Varying an antibody Fv against a DUF4160 protein

A glutamate, its acidic side chain set between a phenylalanine and a leucine, marks one loop of the target, a DUF4160 domain-containing protein from Sphingomonadaceae. The antibody Fv studied here meets this loop, a helix and a second loop. Every structure and binding outcome below is computed, and none is measured.

Target sequence: MVTMFRGPRWKIAVYGRDHGVPHFHIEGPDFRCSVAIATFELIVGTVPTAVLKDALEWAGPNQALLMQTWQELNG

Starting design: VH: QVQLQQSGPRLVRPSQTLSLTCAISGDSVSNIFLSWSWIRQSPSRGLEWLGRTFYISSWRNDYAVSVKSRITVNPDTSRNQFTLQLNSVTPEDTALYYCARHDVAISIRVFDYWGQGTLVTVSS VL: QSALTQPASVSGSPGQSITISCTGTSSDIGGGYSVSWYQQHPDKAPKVLLYDVSKRPSGVSSRFSGSKSGNTASLTISGLQAEDQADYHCSSATYGGGYVFGGGTKLTVL

Backbone model:
Amino acid sequence: MVTMFRGPRWKIAVYGRDHGVPHFHIEGPDFRCSVAIATFELIVGTVPTAVLKDALEWAGPNQALLMQTWQELNG
Amino acid sequence: QVQLQQSGPRLVRPSQTLSLTCAISGDSVSNIFLSWSWIRQSPSRGLEWLGRTFYISSWRNDYAVSVKSRITVNPDTSRNQFTLQLNSVTPEDTALYYCARHDVAISIRVFDYWGQGTLVTVSS
Amino acid sequence: QSALTQPASVSGSPGQSITISCTGTSSDIGGGYSVSWYQQHPDKAPKVLLYDVSKRPSGVSSRFSGSKSGNTASLTISGLQAEDQADYHCSSATYGGGYVFGGGTKLTVL
């Protein structure tokens, strides 16, 4: 697991798992979701709208880094 | 209420550029949770997604491999619309063209609002 | 872009159940991407029927159900009615950041 970004009460993380679409997690005290790296679509789980907005604002410019990290951990 | 209103010419000559516009009401073209697509439909190929534009920190595009060398999808924030330009058209580009909204993050993640469709004929 | 394969046509009588298949690859349906179904009546734009494989938007009858196994998604229509006569399209996101549709299935209610 690699922590990619830390927000106030949440984080973006990439895990070593070898199936499904390349994705990252947004995790907080009482929510967890997965987001597809290629499309930024929410795959599964829940996340407050404000957190998702902030997470995507970080993830957008860092899409290549997210994909590279996914490939290093799962490739 | 979200509505997508299409405009543009119905007849385009081979080798020219097909240009269509989709005006958005009830939403913003720069909404971070949405993307804006062009989809066409023909009897021989059915529905075919062509490409999209969306805004996450900067404007981004994804294009179908089959048209990637000829397509541009551009937003226009001042008019709250987006456009399709498809260069070097042939009769095989004759189709019913739709614009559509895709919800990337909220609840249903589908093409949930569609324009009325524009039948474009590519012919001399 | 990979095309999703659907039967060109299916038919059934009122009250019957029918199933429409949609087969893709590991780059779309088989890769865990969102799968959706659209109903399209003549001269109308497609309308969302199912999303996330099996979920129904508000206002869509419970006669419509969906499932997925491996690279194949299925739409089942139970209690077939005359107004179900339409074209049905499946769709999936793809690994490359785009979307693909099936070729469409014309449903005839006899």

Binder residues carry the label VH or VL, and unlabelled residues belong to the target. Numbering runs sequentially along each chain and follows no antibody scheme. Each trial is compared with the working design, the best variant so far.

Trial 1 combines VH p.Phe33Trp with VL p.Ser34Tyr. The CDR-H1 phenylalanine rests on the target helix at Thr49, Leu52 and Leu56, while the CDR-L1 serine has no steady contact. Taken together, the mutations appear to disfavor predicted binding strongly, and they are dropped. No reliable complex emerges. Either larger side chain might crowd the interface.

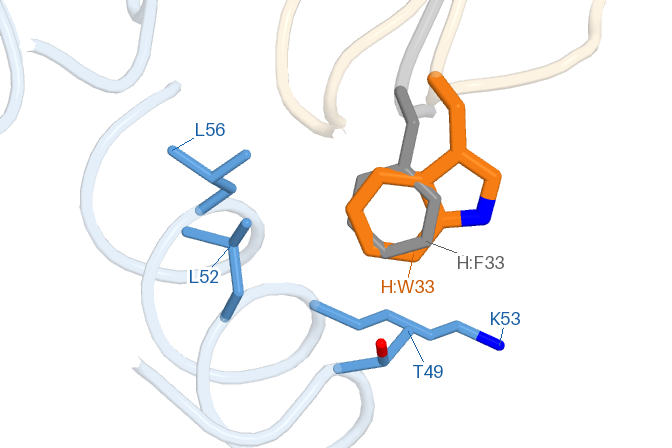
VH p.Phe33Trp, with the old side chain gray, the new one orange, and target Thr49, Leu52, Lys53 and Leu56 blue. These views use one predicted model apiece and draw its polar contacts as dashes; some don't hold up in repeat predictions, and the text doesn't count them.

Trial 2 makes VH p.Arg60Lys and VL p.Gly96Ser. The CDR-H2 arginine touches target Gly60 and hydrogen-bonds to its backbone; the CDR-L3 glycine has no regular partner. If both were adopted, predicted binding would probably be about the same, so the working design stays. The lysine lacks the hydrogen bond but lies against Phe40 and Gly60, perhaps an even trade. The serine finds no partner, and VH Ile32 leaves Lys53.

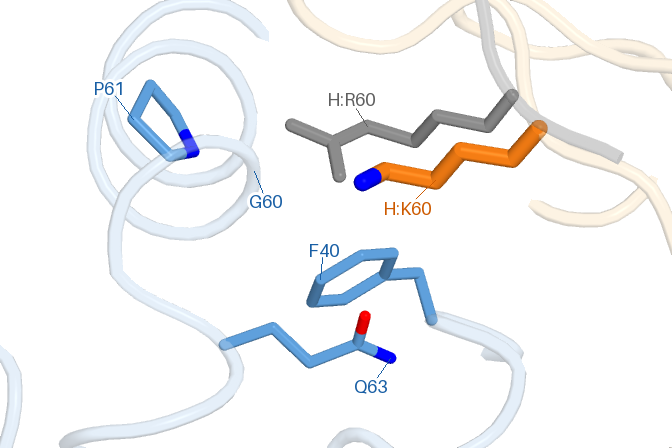
VH p.Arg60Lys beside target Phe40, Gly60, Pro61 and Gln63.

Trial 3 pairs VH p.Ala105Glu with VL p.Tyr99Ser. The CDR-H3 alanine grazes Leu42 and Leu52, and the CDR-L3 tyrosine grazes Glu41. If these go ahead, the working design is expected to be much the better binder, so it is kept. The variant cannot be placed with confidence. A charge between leucines could be costly, as could losing the ring.

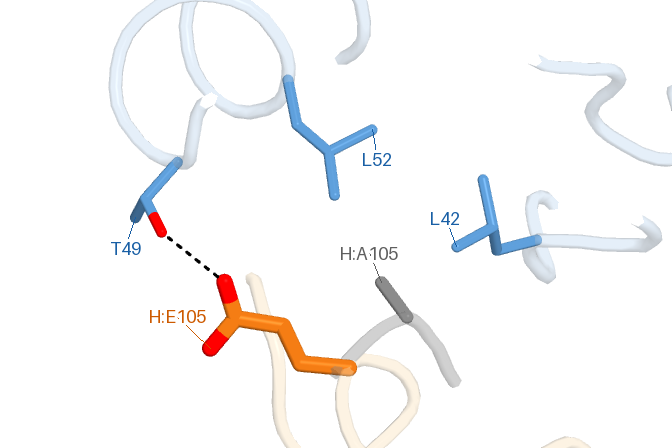
VH p.Ala105Glu near target Leu42, Thr49 and Leu52.

Trial 4 introduces VH p.Ile32Tyr and VH p.Val104Ile. The CDR-H1 isoleucine touches Lys53 and Leu56; the CDR-H3 valine touches Glu41 and shares a backbone hydrogen bond with Leu42. Relative to the working design, the pair strengthens the modelled association, and both mutations are carried forward. The tyrosine lies against Lys53 and Glu57, and the new isoleucine keeps the valine's contacts. Elsewhere, VH Arg52 bonds to the Thr39 backbone and VL Tyr99 settles against Glu41. The larger side chains may seat the Fv better, though their contributions cannot be separated.

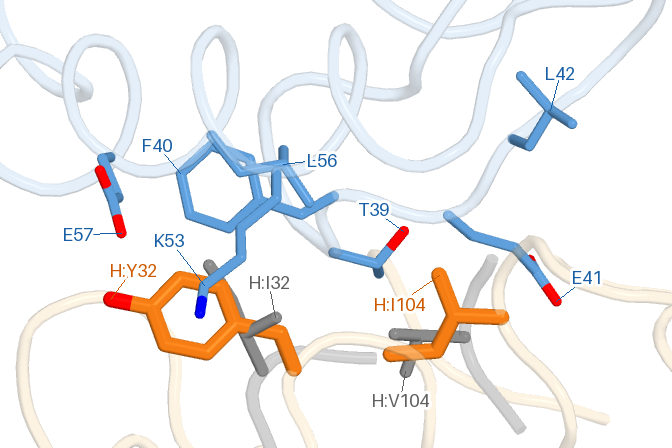
VH p.Val104Ile and VH p.Ile32Tyr with target Thr39 to Leu42, Lys53, Leu56 and Glu57.

Trial 5 tests VH p.Phe33Leu with VH p.Arg109His. The phenylalanine now covers Thr49, Leu52 and Lys53, and the CDR-H3 arginine touches Leu42 and bonds to its backbone. Seemingly, the variant's predicted affinity is lower than the working design's, and it is set aside. The leucine reaches only Leu52 and the histidine merely brushes Glu41. Both shorter side chains probably give up more than a new hydrogen bond from VH Tyr32 to Glu57 repays.

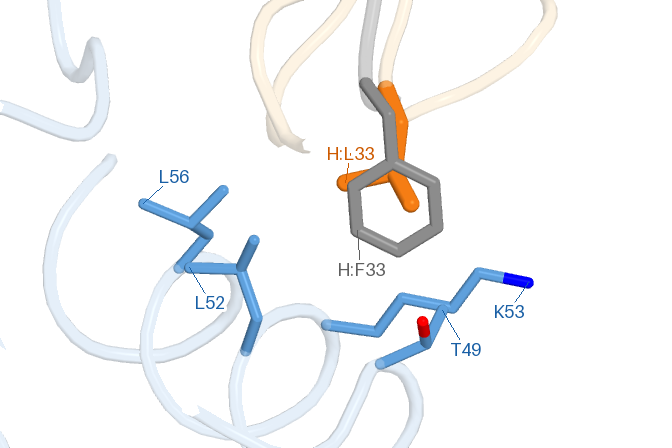
VH p.Phe33Leu facing target Thr49, Leu52, Lys53 and Leu56.

Trial 6 makes VH p.Phe33Tyr and VH p.Ser57Tyr. The phenylalanine sits on the helix as before, while the CDR-H2 serine bonds to the Glu57 backbone and touches Pro61. What the pair does to computed binding is weaken it sharply, and neither is kept. No convincing pose remains. The added hydroxyl may suit the helix face poorly, or a ring may not fit the serine's space.

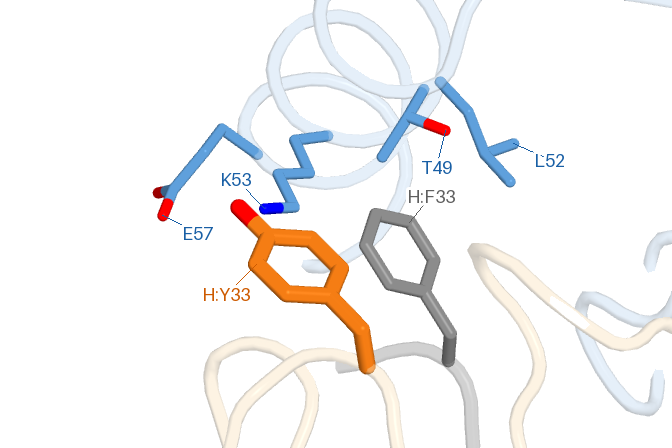
VH p.Phe33Tyr with target Thr49, Leu52, Lys53 and Glu57.

Trial 7 joins the reversion VH p.Ile104Val to VH p.Ala105Tyr. The isoleucine contacts Glu41 and the Leu42 backbone, and the alanine now rests on Leu52. Taken as a pair, these appear to disfavor predicted binding, and the working design stands. The tyrosine keeps Leu52 and bonds to the Val47 backbone, while VH Tyr32 and VH Ser57 gain bonds to Glu57. However, the backbone bond to Leu42 disappears, suggesting that the seating of CDR-H3 matters more than these additions.

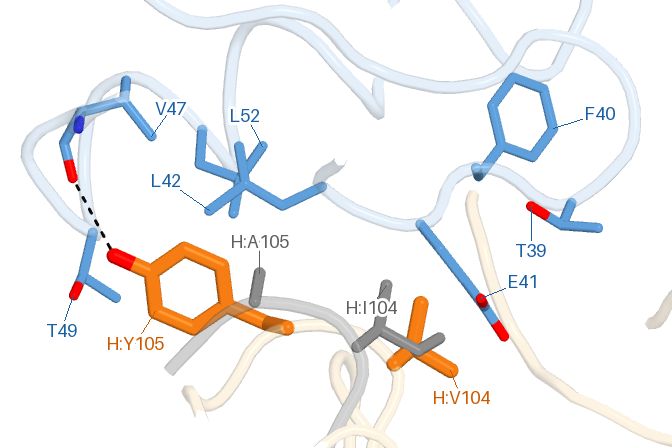
VH p.Ala105Tyr and VH p.Ile104Val among target Thr39 to Leu42, Val47, Thr49 and Leu52.

Trial 8 combines VH p.Ser57Gly with VL p.Ala93Lys. The serine meets the Glu57 backbone and Pro61, and the CDR-L3 alanine only skims Glu41. If these mutations were made, modelled binding would probably be severely compromised, so they are left out. There is no dependable structure to explain why. Glycine may loosen CDR-H2, or the lysine may lack room despite the nearby negative charge.

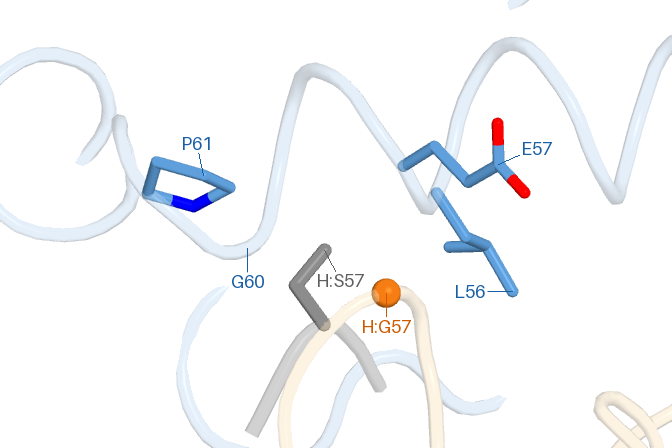
VH p.Ser57Gly near target Leu56, Glu57, Gly60 and Pro61.

Trial 9 brings VH p.His102Asp and VL p.Tyr95Met. The CDR-H3 histidine lies against Glu41, and the CDR-L3 tyrosine against Val21 and Pro22. If both go ahead, the working design is predicted to be by far the better binder, and it stays. The variant's placement is uncertain. Repulsion between the aspartate and Glu41 is a plausible cause, although the methionine may contribute.

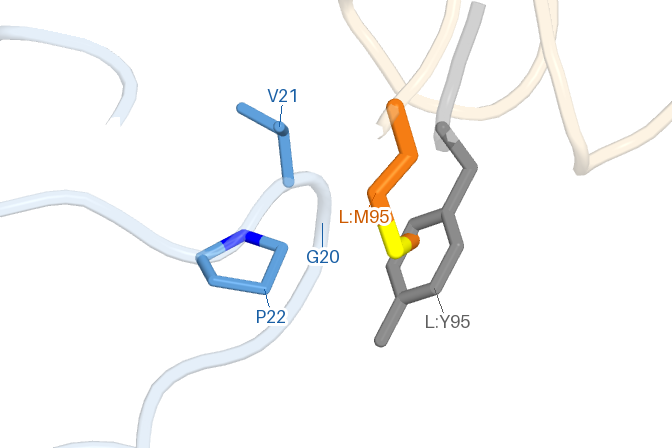
VL p.Tyr95Met, with the variant laid onto the earlier design's pose, beside target Gly20, Val21 and Pro22.

Trial 10 alters CDR-H2 with VH p.Ser57Ala and VH p.Arg60Trp. The serine bonds to the Glu57 backbone, and the arginine to the Gly60 backbone and Gln63. Relative to the working design, the pair greatly weakens the predicted association and is discarded. No trustworthy pose results. Alanine lacks the hydroxyl and tryptophan lacks arginine's flexible reach, so polar contacts at the helix end are probably lost.

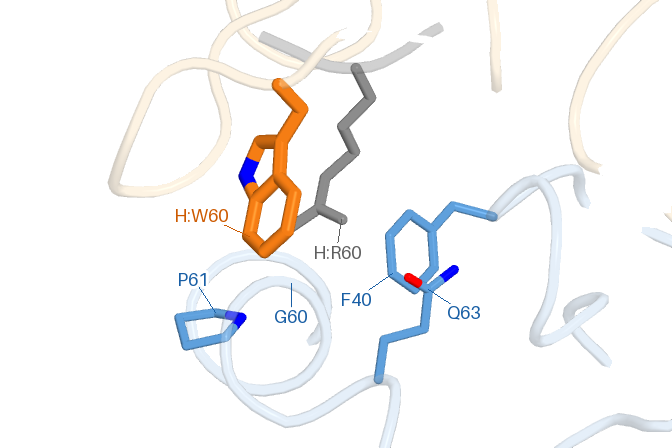
VH p.Arg60Trp with target Phe40, Gly60, Pro61 and Gln63.

Trial 11 tests VH p.Arg109Lys with VL p.Ala93Gly. The arginine holds the Leu42 backbone, and the alanine lightly touches Glu41. Seemingly, the variant's computed affinity is about the same, and the working design is unchanged. The lysine leaves Leu42 for a salt bridge with Glu41, the glycine has no steady contact, and VH Tyr32 bonds to Glu57. One polar interaction apparently substitutes for another.

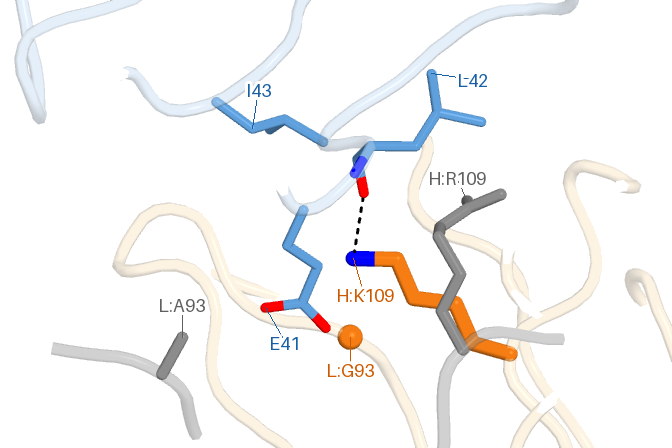
VH p.Arg109Lys and VL p.Ala93Gly around target Glu41, Leu42 and Ile43.

Trial 12 makes VH p.Tyr32Asp and VH p.Arg52Lys. The tyrosine spans Lys53 and Glu57, and the CDR-H2 arginine bonds to the Thr39 backbone. What these do to predicted binding is weaken it heavily, so both are dropped. The complex is too uncertain to inspect. The aspartate might repel Glu57, and the lysine might not reproduce arginine's bonding geometry.

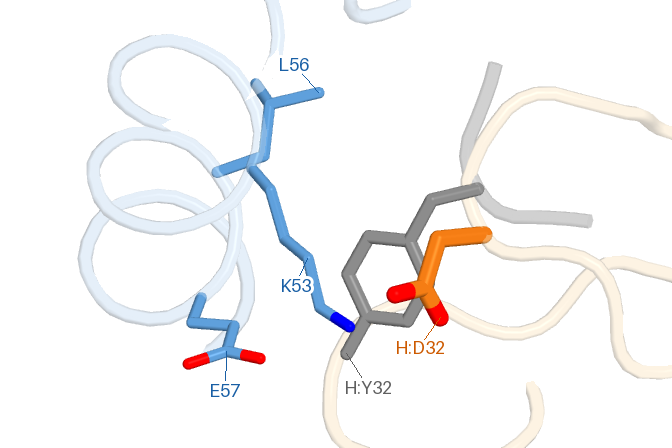
VH p.Tyr32Asp facing target Lys53, Leu56 and Glu57.

Trial 13 pairs VH p.Phe33Tyr with VH p.Arg52Asn. The phenylalanine covers Thr49, Leu52 and Lys53, and the arginine reaches Thr39. Taken together, they appear to disfavor modelled binding strongly, and neither is retained. No credible pose forms. Both variants with this tyrosine fare badly, which casts suspicion on its hydroxyl, but asparagine may also be too short to reach Thr39.

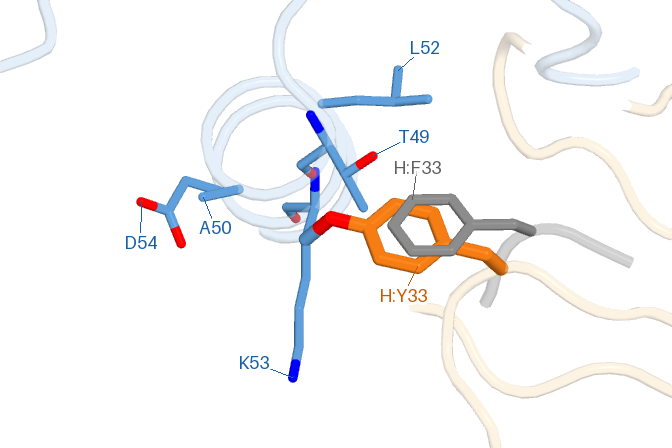
VH p.Phe33Tyr near target Thr49, Ala50, Leu52, Lys53 and Asp54.

Trial 14 alters CDR-H3 with VH p.His102Arg and VH p.Ile106Thr. The histidine rests on Glu41, and the isoleucine has no consistent contact. If these go ahead, the working design is expected to be outperformed as a binder, so both are carried forward. The arginine keeps the contact with Glu41 and adds a salt bridge, the threonine brushes Leu42, and VH Tyr32 bonds to Glu57. Charge pairing is the likely reason and fits the earlier aspartate result, though neither mutation is tested alone.

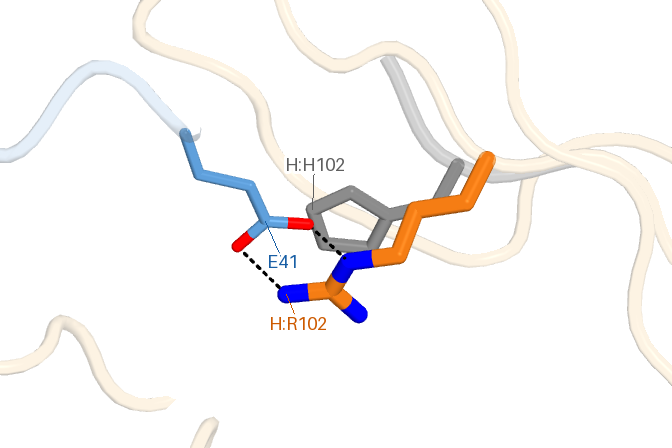
VH p.His102Arg beside target Glu41.

Trial 15 introduces VL p.Gly31Glu and VL p.Tyr95Val. The CDR-L1 glycine shares a backbone hydrogen bond with Val21, and the tyrosine touches Pro22. Relative to the working design, the pair strengthens the computed association and is adopted. The glutamate gives up that bond, instead touching and hydrogen-bonding to His19. The valine still meets Pro22, and VL Tyr33 gains Gly20. VL may now fit this loop better, with a small nonpolar side chain sufficient against the proline.

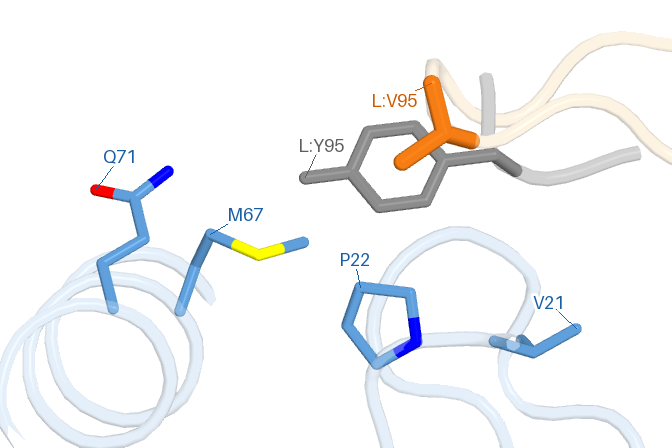
VL p.Tyr95Val with target Val21, Pro22, Met67 and Gln71.

Trial 16 combines VH p.Asp103Arg with VL p.Glu31Gln. The CDR-H3 aspartate grazes Glu41, and the VL glutamate engages His19. Seemingly, this variant's predicted affinity is lower, so the working design stays. The glutamine leaves His19 for Gly20, Val21 and Pro22, and the arginine only skims Glu41. VH Arg52 loses its packing against Thr39, as do VH Arg102 and VH Ile104 against Glu41. The Fv may have shifted at the expense of that loop.

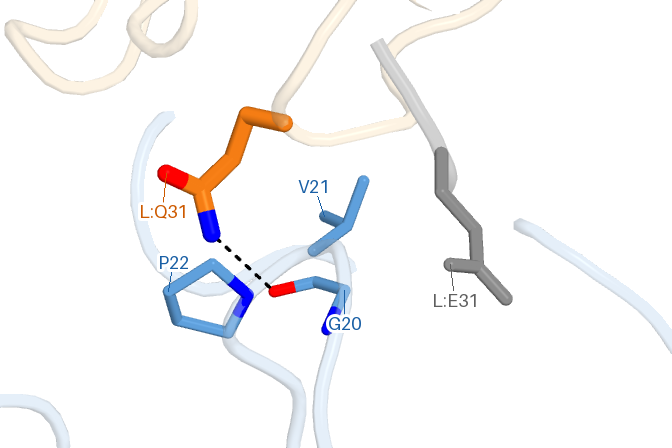
VL p.Glu31Gln, with the old binder laid onto the new pose, near target Gly20, Val21 and Pro22.

Trial 17 makes VH p.Ile104Val and VH p.Arg109Pro. The isoleucine contacts Glu41 and the Leu42 backbone; the arginine now lies along Glu41 and Ile43, bonding to the latter's backbone. If both were made, predicted binding would probably be compromised, so they are omitted. The valine preserves the isoleucine's contacts, but the proline hardly reaches Glu41, and VH Phe54 loses Phe40. This points toward proline, which cannot donate a hydrogen bond, without clearing the valine.

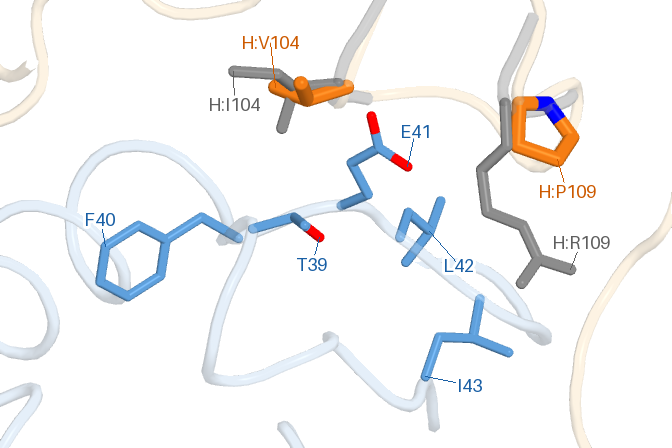
VH p.Ile104Val and VH p.Arg109Pro along target Thr39 to Ile43.

Trial 18 tests VH p.Tyr32Ala with VH p.Phe33His. The tyrosine touches Lys53 and bonds to Glu57, while the phenylalanine covers Thr49, Leu52, Lys53 and Leu56. What the pair does to modelled binding is weaken it greatly, and it is rejected. The alanine has no steady contact and the histidine just brushes Thr49. Smaller or more polar side chains apparently leave this helix face uncovered.

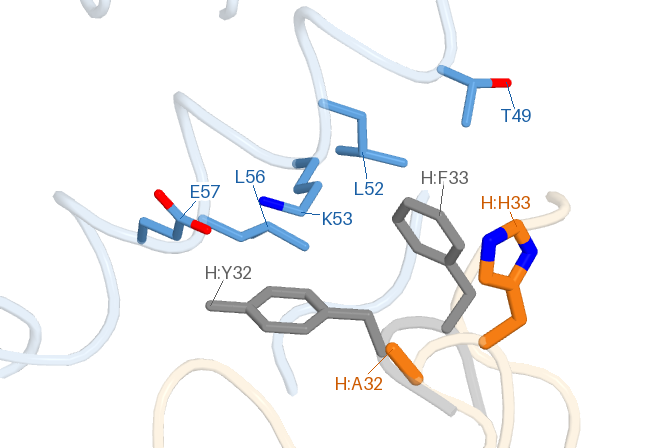
VH p.Phe33His and VH p.Tyr32Ala facing target Thr49, Leu52, Lys53, Leu56 and Glu57.

The best design overall comes from trial 15. It carries p.Ile32Tyr, p.His102Arg, p.Val104Ile and p.Ile106Thr in VH, and p.Gly31Glu and p.Tyr95Val in VL. Its interface is modelled with confidence, and it is predicted to bind far better than the start.

Final design: VH: QVQLQQSGPRLVRPSQTLSLTCAISGDSVSNYFLSWSWIRQSPSRGLEWLGRTFYISSWRNDYAVSVKSRITVNPDTSRNQFTLQLNSVTPEDTALYYCARRDIATSIRVFDYWGQGTLVTVSS VL: QSALTQPASVSGSPGQSITISCTGTSSDIGEGYSVSWYQQHPDKAPKVLLYDVSKRPSGVSSRFSGSKSGNTASLTISGLQAEDQADYHCSSATVGGGYVFGGGTKLTVL

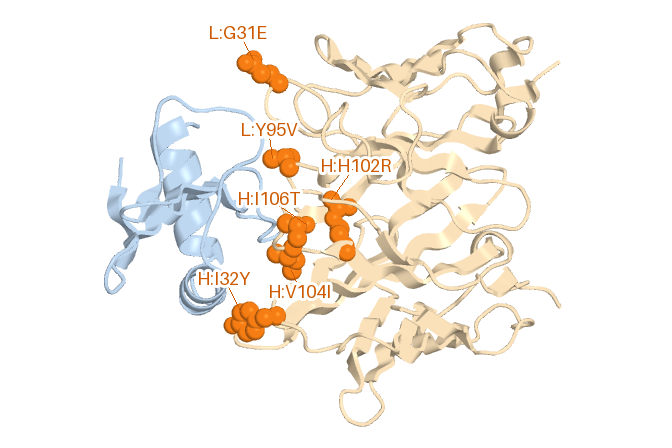
The whole final complex, with the target pale blue, the binder pale orange and side chains that differ from the start as orange spheres.

The predictions favor a binder that surrounds target Glu41 and hydrogen-bonds to the backbone on either side. VH Arg102 supplies the opposite charge, VL Tyr99 a hydrogen bond, and VH Ile104 packing plus a backbone bond to Leu42. VH Arg52 and VH Arg109 reach the backbone at Thr39 and Ile43, and lysine seems tolerable at VH 109.

Along the helix, they favor tyrosine at VH 32 and phenylalanine at VH 33, with serine at VH 57 and a long basic residue at VH 60 near its end. Nonpolar VH Phe54 and VH Ile56 cover the adjacent Phe40. At the other loop, they favor glutamate at VL 31 for His19 together with a compact valine at VL 95 for Pro22.

Because the mutations come in pairs, the cautions are inferences. The predictions argue against replacing VH Phe33, VH Arg52 or VH Ser57, against acids at VH 32, 102 or 105, and against histidine or proline at VH 109. Extra positive charge near Glu41 is no general remedy, as the variants at VL 93 and VH 103 suggest: it appears useful where the side chain can reach the glutamate without disturbing its neighbours.